# A nanobody against Streptomyces thioredoxin

A tryptophan just ahead of the redox-active cysteine pair is the landmark of this site on Streptomyces thioredoxin. Around it lie two prolines, a largely nonpolar stretch of loops and an aspartate. The binder is a nanobody (VHH) of 121 residues. All structures and effects on binding described here come from prediction, and none has been measured.

Target sequence: MVEFTADWCPPCRQMGPVLSALAAEEGERLKVVQLNVDDNPLTTNAYKVLSMPTFMVFRDGEPVRSMVGARPKRRLLAELSEVL

Starting nanobody: QVQLVESGGGSVQAGGSLRLSCAASGYTYSIVRVAWFRQAPGKGDERVAVIDIKDGSTNYADSVKGRFTISQDNAKNTVYLQMNSLKPEDTALYYCASYDKVSPYIYRYNWGQGTQVTVSS

Co-folded model of the target and the binder:
């Protein structure tokens, strides 16, 4: 899963602890990485990401799910369980 | 939705000046920050200047500090980049981005198409 994020984005900062916990708990089933949109604008544009935070789940190099907006860990985990 | 249009690019000799404009239209009151970026051939993108629309605070990349000035004209929904003492290494596609608060949970990023700046020695 890739999180499209920015340092100045308040809801993106709220997700920091959530993503750390998720990576620790689900690390065998899910790789969690962050992509800073200010440092990677070409990649961000290539996936047509306009909102932050955006969570994009990849399987075999292809996007299979996209979710927009900050959310509690329980909700994110429930949504991820649909594709894991 | 916010749309951004850049203008004011062109060719100039080293030591010269240009002023770029970033005109915003649409739902512009939600904009909280505007930034100027540049992309030189074979390099990654660089954020050269940022302005906070609410408090007017600014930030600059070290490569342009003291030479570039970002400013706003809220009556025209326009942000400017004044570029002085231009160098050949400032040659790039310059584009602006707006950062909009959509909700407490979602921020939206809008990009312009860019304007070319070429600085010859």
């Amino acid at each position: 899963m890739v999180e499209f994020t920015a340092d100045w984005c308040p809801p993106c900062r709220q997700m920091g602890p959530v993503l750390s916990a998720l990576a620790a708990e689900e690390g065998e089933r899910l790789k969690v990485v962050q992509l800073n949109v200010d440092d990677n604008p070409l990649t961000t544009n290539a996936y047509k990401v306009l909102s932050m935070p955006t969570f994009m789940v990849f399987r075999d190099g292809e996007p299979v799910r996209s979710m927009v907006g900050a959310r509690p860990k329980r909700r994110l985990l429930a949504e991820l369980s649909e594709v894991l | 939705q916010v749309q951004l249009v850049e203008s004011g690019g062109g060719s100039v000799q080293a030591g010269g000046s240009l002023r770029l404009s970033c005109a915003a239209s649409g739902y512009t009151y939600s904009i909280v920050r505007v930034a100027w970026f540049r992309q030189a051939p074979g390099k990654g993108d660089e954020r050269v200047a940022v302005i906070d629309i609410k408090d007017g605070s600014t930030n600059y990349a070290d490569s342009v500090k003291g030479r570039f000035t970002i400013s706003q004209d809220n009556a025209k929904n326009t942000v400017y980049l004044q570029m002085n003492s231009l160098k050949p290494e400032d040659t790039a596609l310059y584009y602006c981005a707006s950062y909009d608060k959509v909700s407490p949970y979602i921020y939206r990023y809008n990009w312009g198409q860019g304007t070319q700046v070429t600085v010859s020695s």

Residues are numbered sequentially along each chain, without an antibody numbering scheme. In the starting model, the binder's Arg33 in CDR1 and Tyr99, Tyr107 and Tyr109 in CDR3 gather around that tryptophan, the target's Trp8. The binder's Tyr105, Tyr107 and Tyr109 form backbone hydrogen bonds with the target's Ala70, Met52 and Leu50, respectively. The target's Asp38 accepts hydrogen bonds from Tyr99 and Tyr109 and forms a salt bridge with the framework residue Arg47.

Every mutation is in the binder. Each variant is built from, and compared with, the best design so far, called the template.

Variant 1. Mutating arginine 108 to valine is predicted to lower affinity. In the template this CDR3 arginine lies against the target's Leu50, and with valine the nanobody cannot be placed reliably. A short, branched side chain may be a poor substitute for the long aliphatic stem of arginine, but there are no new contacts to check this against. The template keeps Arg108.

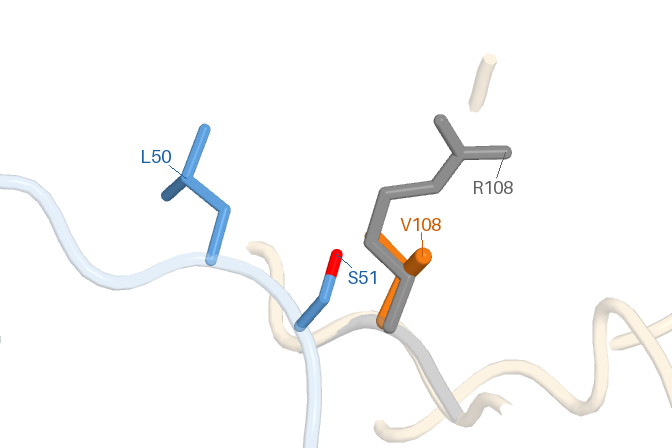
Arginine 108 to valine beside the target's Leu50 and Ser51, with the old side chain gray, the new one orange and target residues blue. These views use one predicted model apiece and draw its polar contacts as dashes; some don't hold up in repeat predictions, and the text doesn't count them.

Variant 2. With isoleucine 106 changed to valine, the binder likely ranks alongside the template. Isoleucine at this CDR3 position touches the target's Val68 and Gly69. Valine, one carbon smaller, reaches only Val68, which suggests that the Gly69 contact contributes little. The mutation is not carried forward.

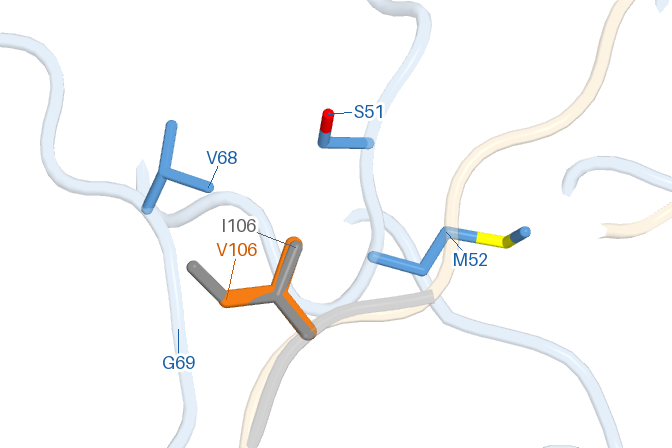
Isoleucine 106 to valine, with the target's Ser51, Met52, Val68 and Gly69.

Variant 3. Here tyrosine 109 to phenylalanine raises predicted binding. Without its hydroxyl, this CDR3 residue loses the hydrogen bond to the target's Asp38, and it also leaves Trp8. The ring keeps Val37 and Met52 and now rests against Val49, Leu50 and Ser51, with the backbone bond to Leu50 intact.

Elsewhere, the binder's Tyr107 gains contact with Met52, while Arg108 comes away from Leu50 and Trp111 from the target's Pro41. A better fit among the mostly nonpolar residues seems to outweigh these losses. This variant becomes the template.

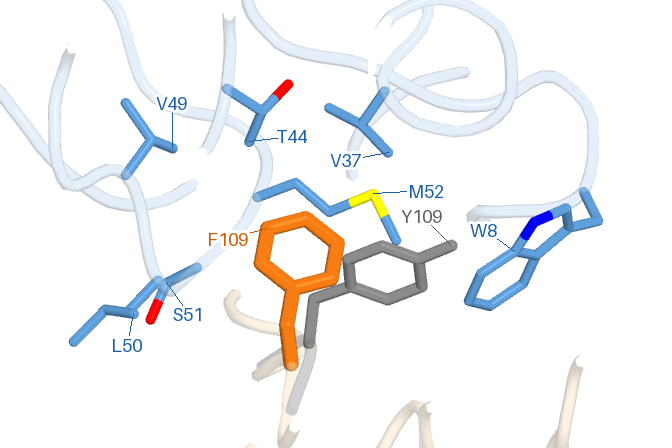
Tyrosine 109 to phenylalanine, with target residues including Trp8, Val37, Val49, Leu50 and Met52.

Variant 4. The proline 104 to valine substitution is neutral with respect to predicted affinity. Proline sits at the edge of the CDR3 footprint and only grazes the target's Pro11. Valine brushes Pro11 and Gln14 just as lightly, so there is probably little to gain or lose. Pro104 stays.

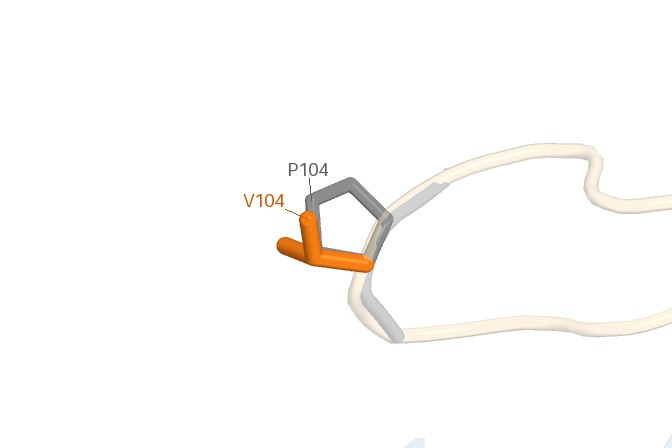
Proline 104 to valine, with no target residue close enough to be drawn.

Variant 5. Changing arginine 33 to tryptophan lowers computed affinity sharply. The CDR1 arginine rests on the target's Trp8, and the variant yields no dependable model of the complex. Arginine can lay its flat, charged end against an aromatic ring, and a bulky, rigid indole may not fit the same space. The template is unchanged.

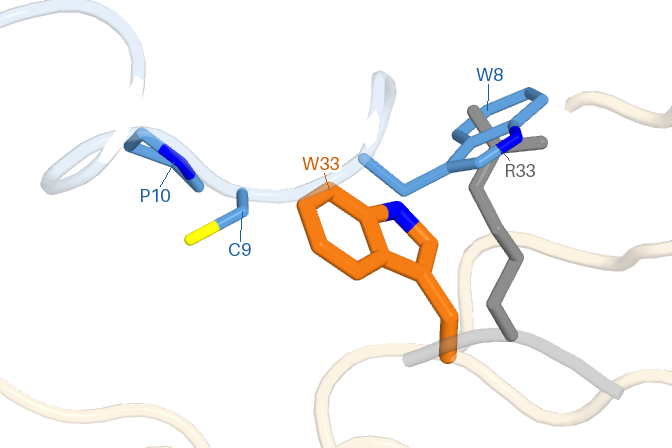
Arginine 33 to tryptophan, near the target's Trp8, Cys9 and Pro10.

Variant 6. With phenylalanine 109 changed to leucine, the binder likely ranks above the template. Leucine retains the target's Val37, Leu50 and Met52 and the backbone bond to Leu50, but gives up Val49 and Ser51. The binder's Trp111 returns to Pro41, and Tyr107 loses its side-chain fit against Met52.

The position evidently does not need an aromatic ring, and the smaller side chain may let its neighbors settle more comfortably. Leu109 is carried forward.

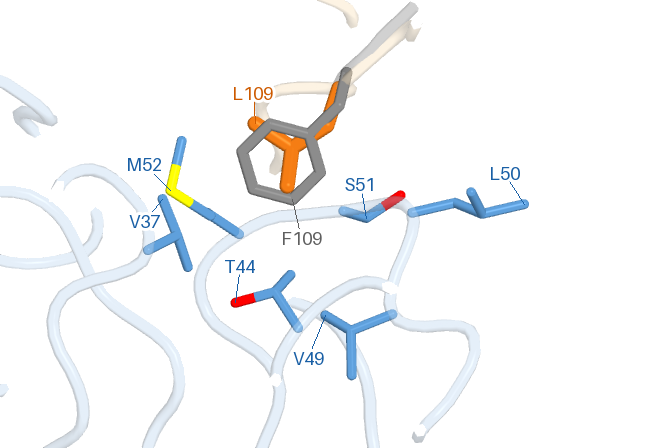
Phenylalanine 109 to leucine, with target residues including Val37, Val49, Leu50, Ser51 and Met52.

Variant 7. Here tyrosine 99 to phenylalanine, together with tyrosine 107 to lysine, greatly lowers predicted binding. In the template, Tyr99 touches the target's Trp8 and Met52 and hydrogen bonds to Asp38. Tyr107 covers Trp8, Pro10 and Pro11 and pairs its backbone with Met52.

No trustworthy binding mode emerges for the variant. Phenylalanine cannot donate the hydrogen bond, and lysine puts a charge where a ring covered nonpolar surface, so either could be responsible. Both tyrosines stay.

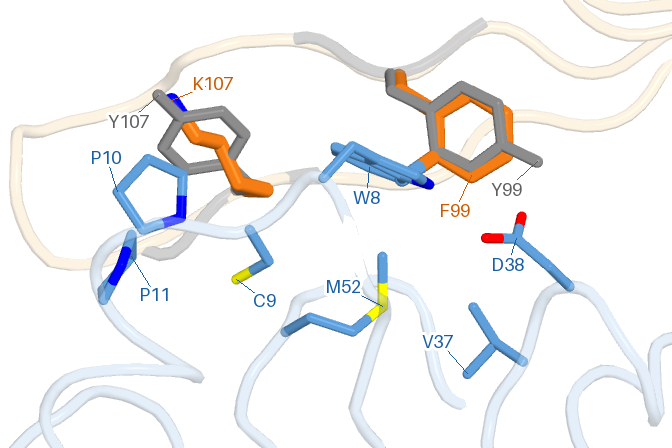
Tyrosine 99 to phenylalanine and tyrosine 107 to lysine, with target residues including Trp8, Pro10, Pro11, Asp38 and Met52.

Variant 8. The paired substitutions proline 104 to lysine and tyrosine 105 to methionine leave predicted affinity about the same. Lysine, like proline, hardly reaches the target's Pro11. Methionine preserves both the packing and the backbone hydrogen bond that tyrosine makes with the target's Ala70. That bond needs no particular side chain, which may explain the tolerance. Neither mutation is kept.

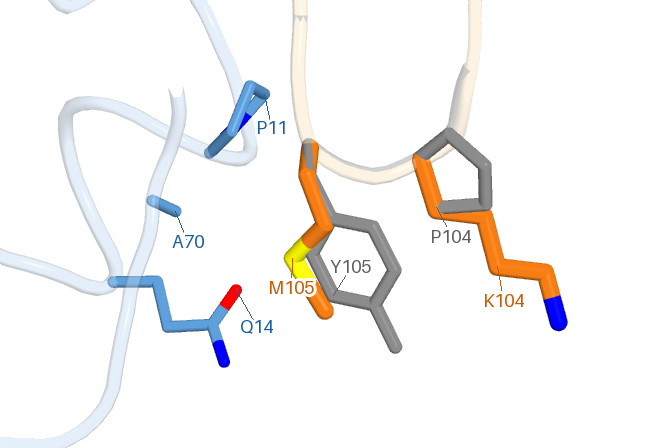
Proline 104 to lysine and tyrosine 105 to methionine, with the target's Pro11, Gln14 and Ala70.

Variant 9. Mutating isoleucine 106 to valine, now alongside Leu109, keeps computed affinity roughly unchanged. Valine again holds the target's Val68 and lets go of Gly69, and this time the binder's Leu109 also slips off the target's Val37. Neither loss appears to cost much. The template retains Ile106.

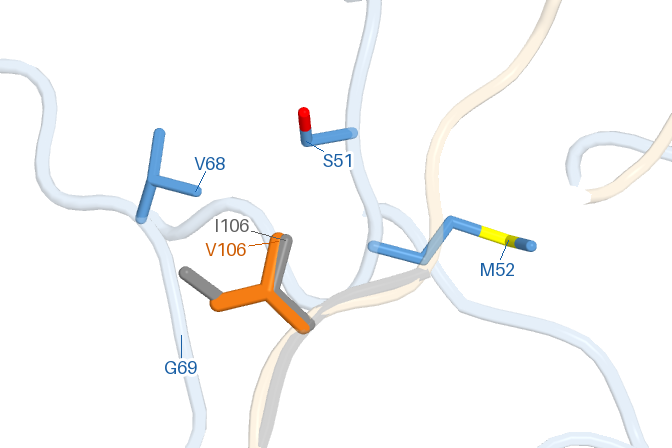
Isoleucine 106 to valine, shown with the target's Ser51, Met52, Val68 and Gly69.

Variant 10. With proline 104 changed to phenylalanine, the binder likely ranks level with the template. Even this large ring only skims the target's Pro11 and Gln14, where proline skims Pro11 alone. The position seems too peripheral for added hydrophobic bulk to find a surface. The template stays as it is.

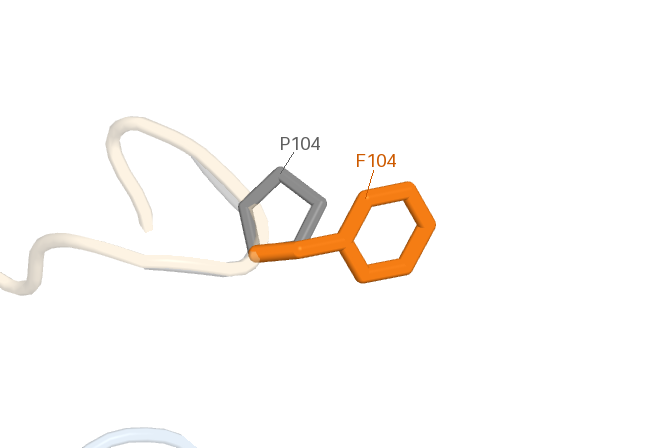
Proline 104 to phenylalanine, with no target residue near enough to appear.

Variant 11. Here arginine 33 to valine lowers modelled binding by a wide margin. Valine still touches the target's Trp8, and the binder's Tyr107 picks up the target's Cys9. However, the binder's Phe37, Asp45 and Leu109 lose their hold on the target's Pro41, Leu42 and Leu50, respectively.

Merely touching Trp8 is apparently not enough. The distant losses suggest that arginine's shape or charge helps set how the whole nanobody sits. Arg33 stays.

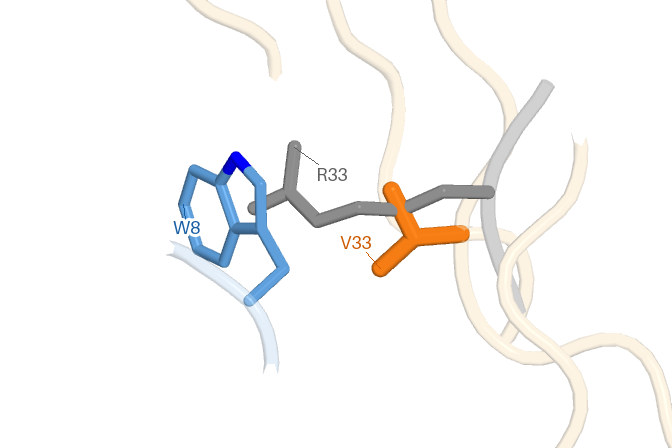
Arginine 33 to valine beside the target's Trp8.

Variant 12. Combining isoleucine 106 to glutamine with leucine 109 to phenylalanine reduces predicted affinity. Glutamine keeps the target's Val68, drops Gly69, and touches and hydrogen bonds to Ser51. Phenylalanine restores its earlier contacts with Val49 and Ser51, and again the binder's Tyr107 gains Met52 while Trp111 loses Pro41.

The return to phenylalanine undoes the improvement of variant 6 and could account for the decline, so the effect of glutamine itself is unclear. Neither mutation is adopted.

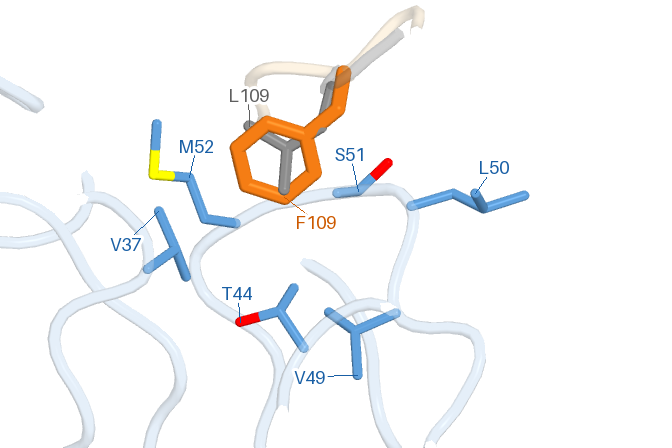
Leucine 109 to phenylalanine, with target residues including Val37, Val49, Leu50, Ser51 and Met52.

Variant 13. Changing tyrosine 99 to tryptophan and leucine 109 to threonine lowers computed affinity steeply. Tryptophan still meets the target's Trp8 and Met52 but makes no hydrogen bond to Asp38. Threonine keeps its packing and backbone bond with Leu50, yet no longer reaches Val37 or Met52. Both a polar anchor and nonpolar coverage are lost, and their costs cannot be separated. The template is unchanged.

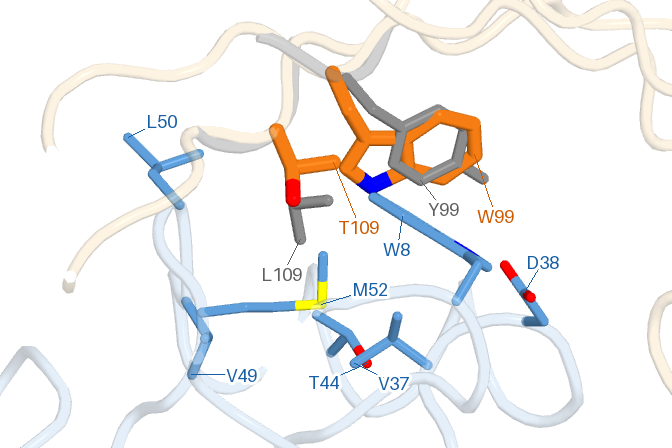
Tyrosine 99 to tryptophan and leucine 109 to threonine, with target residues including Trp8, Val37, Asp38, Leu50 and Met52.

Variant 14. With isoleucine 106 changed to leucine, the binder is expected to rank about even with the template. Leucine exchanges the target's Gly69 for Ser51 and stays on Val68. Isoleucine, valine and leucine all share that Val68 contact, and the exact branching seems to matter little. Ile106 remains.

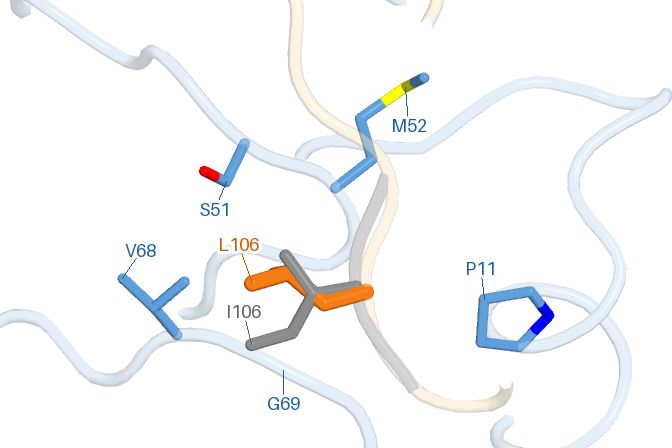
Isoleucine 106 to leucine, with the target's Pro11, Ser51, Met52, Val68 and Gly69.

Variant 15. Here arginine 33 to tryptophan, tried on the Leu109 template, greatly lowers predicted binding. As in variant 5, replacing the arginine that lies on the target's Trp8 leaves the nanobody without a reliable placement. Both a larger and a smaller nonpolar residue fare poorly, which points to a need for arginine's particular chemistry. Arg33 is retained.

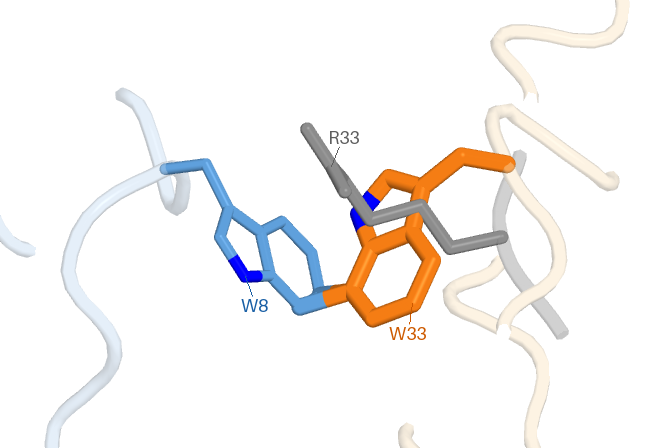
Arginine 33 to tryptophan next to the target's Trp8.

Variant 16. The double substitution of isoleucine 106 to valine and leucine 109 to arginine strongly enhances predicted affinity. Valine keeps the target's Val68 and gives up Gly69, as before. Arginine loses leucine's packing on Leu50 and Met52 but preserves the backbone bond to Leu50. It lies along the target's Val37, hydrogen bonds to that residue's backbone and forms a salt bridge with Asp38.

Valine alone is neutral on this same template in variant 9, so arginine is the likely source of the gain. Its long stem suits the nonpolar surface, while its charged tip reaches the polar groups beyond. Both mutations enter the template.

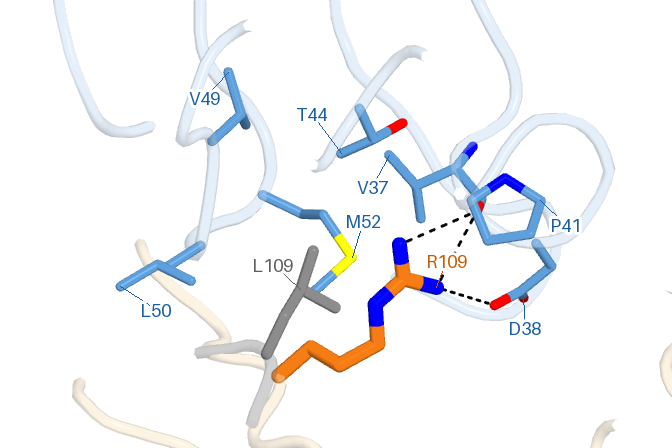
Leucine 109 to arginine, with target residues including Val37, Asp38, Leu50 and Met52.

Variant 17. Mutating arginine 109 to asparagine causes a large drop in predicted affinity. The template's arginine engages the target's Val37, Asp38 and Leu50, whereas the variant gives no credible bound arrangement. Asparagine is short, neutral and polar, so it probably offers neither the salt bridge of arginine nor the nonpolar fit of leucine. Arg109 stays.

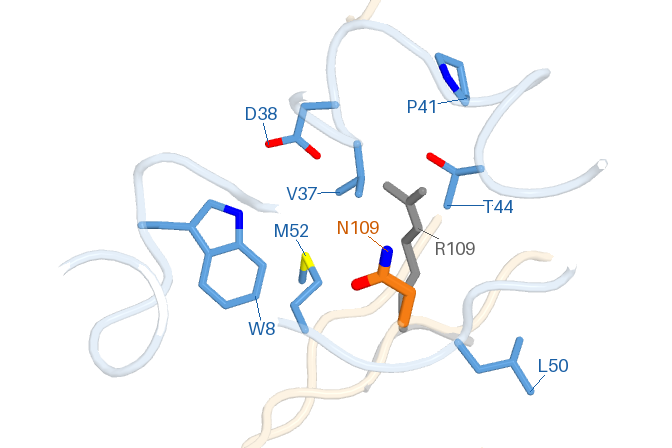
Arginine 109 to asparagine, with target residues including Trp8, Val37, Asp38, Leu50 and Met52.

Variant 18. With tyrosine 105 changed to asparagine and arginine 109 to lysine, the binder likely ranks far below the template. Asparagine keeps the packing and backbone bond with the target's Ala70. Lysine keeps the salt bridge to Asp38 and the backbone bond to Leu50, but loses both the packing and the hydrogen bond with Val37.

In the binder's framework, Trp111 gains Leu50, while Phe37, Asp45 and Arg47 lose packing against Pro41, Leu42 and Asp38, respectively. The contacts suggest that a positive charge alone cannot replace arginine, although Asn105 may share the cost. Neither mutation is kept.

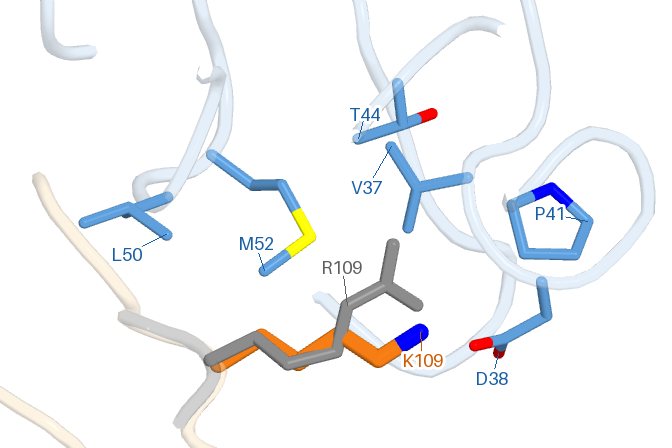
Arginine 109 to lysine, with target residues including Val37, Asp38, Pro41 and Leu50.

Variant 19. Here tyrosine 107 to phenylalanine, with arginine 109 to glutamate, severely lowers computed binding. The template's Tyr107 covers the target's Trp8, Pro10 and Pro11, and its Arg109 pairs with Asp38. The variant cannot be positioned with any certainty. Glutamate would bring a negative charge toward the aspartate, making repulsion a plausible cause, but the loss of the tyrosine hydroxyl is not tested separately. The template stands.

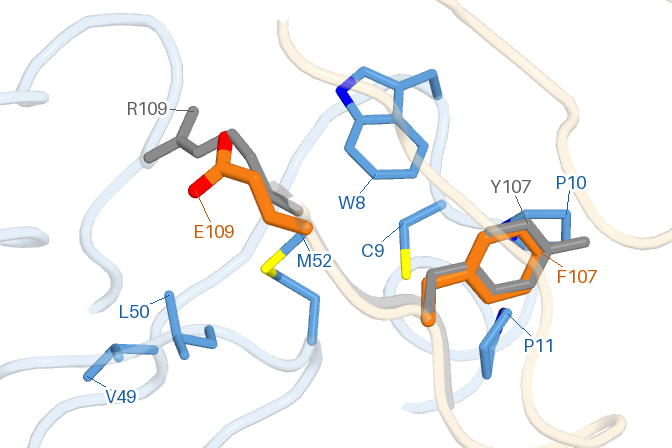
Tyrosine 107 to phenylalanine and arginine 109 to glutamate, with target residues including Trp8, Pro10, Pro11, Leu50 and Met52.

## The final design

The best design overall is variant 16, which differs from the start by isoleucine 106 to valine and tyrosine 109 to arginine. It is predicted to bind far better than the starting nanobody, and its interface is modelled with confidence.

Final sequence: QVQLVESGGGSVQAGGSLRLSCAASGYTYSIVRVAWFRQAPGKGDERVAVIDIKDGSTNYADSVKGRFTISQDNAKNTVYLQMNSLKPEDTALYYCASYDKVSPYVYRRNWGQGTQVTVSS

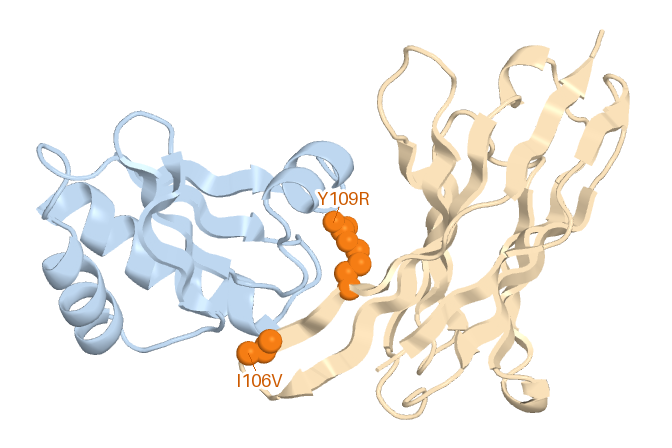
The whole final complex, with the target pale blue, the binder pale orange and the side chains that differ from the start as orange spheres.

## What the target wants from a binder

At binder position 109, the predictions favor arginine, which both lies against the target's Val37 and bonds to its backbone and to Asp38. Leucine, phenylalanine and tyrosine follow in that order. The binder's Arg47 and Tyr99 also engage Asp38, while Phe37, Asp45 and Trp111 extend the interface over the target's helix at Pro41, Leu42 and Asn45.

At the target's Trp8, the predictions favor keeping the binder's Arg33, along with Tyr99 and Tyr107, although the tyrosines are only tested in double mutants. They also favor arginine over valine at 108, beside Leu50. The CDR3 backbone bonds to Leu50, Met52 and Ala70 persist through every improvement and look worth preserving.

There is more freedom in the binder at 104, which tolerates varied side chains, at 105, which accepts methionine, and at 106, where valine, isoleucine or leucine can cover the target's Val68. The predictions argue against tryptophan or valine at 33 and asparagine at 109. Threonine, lysine and glutamate at 109 also look risky, though each is seen only alongside a second mutation.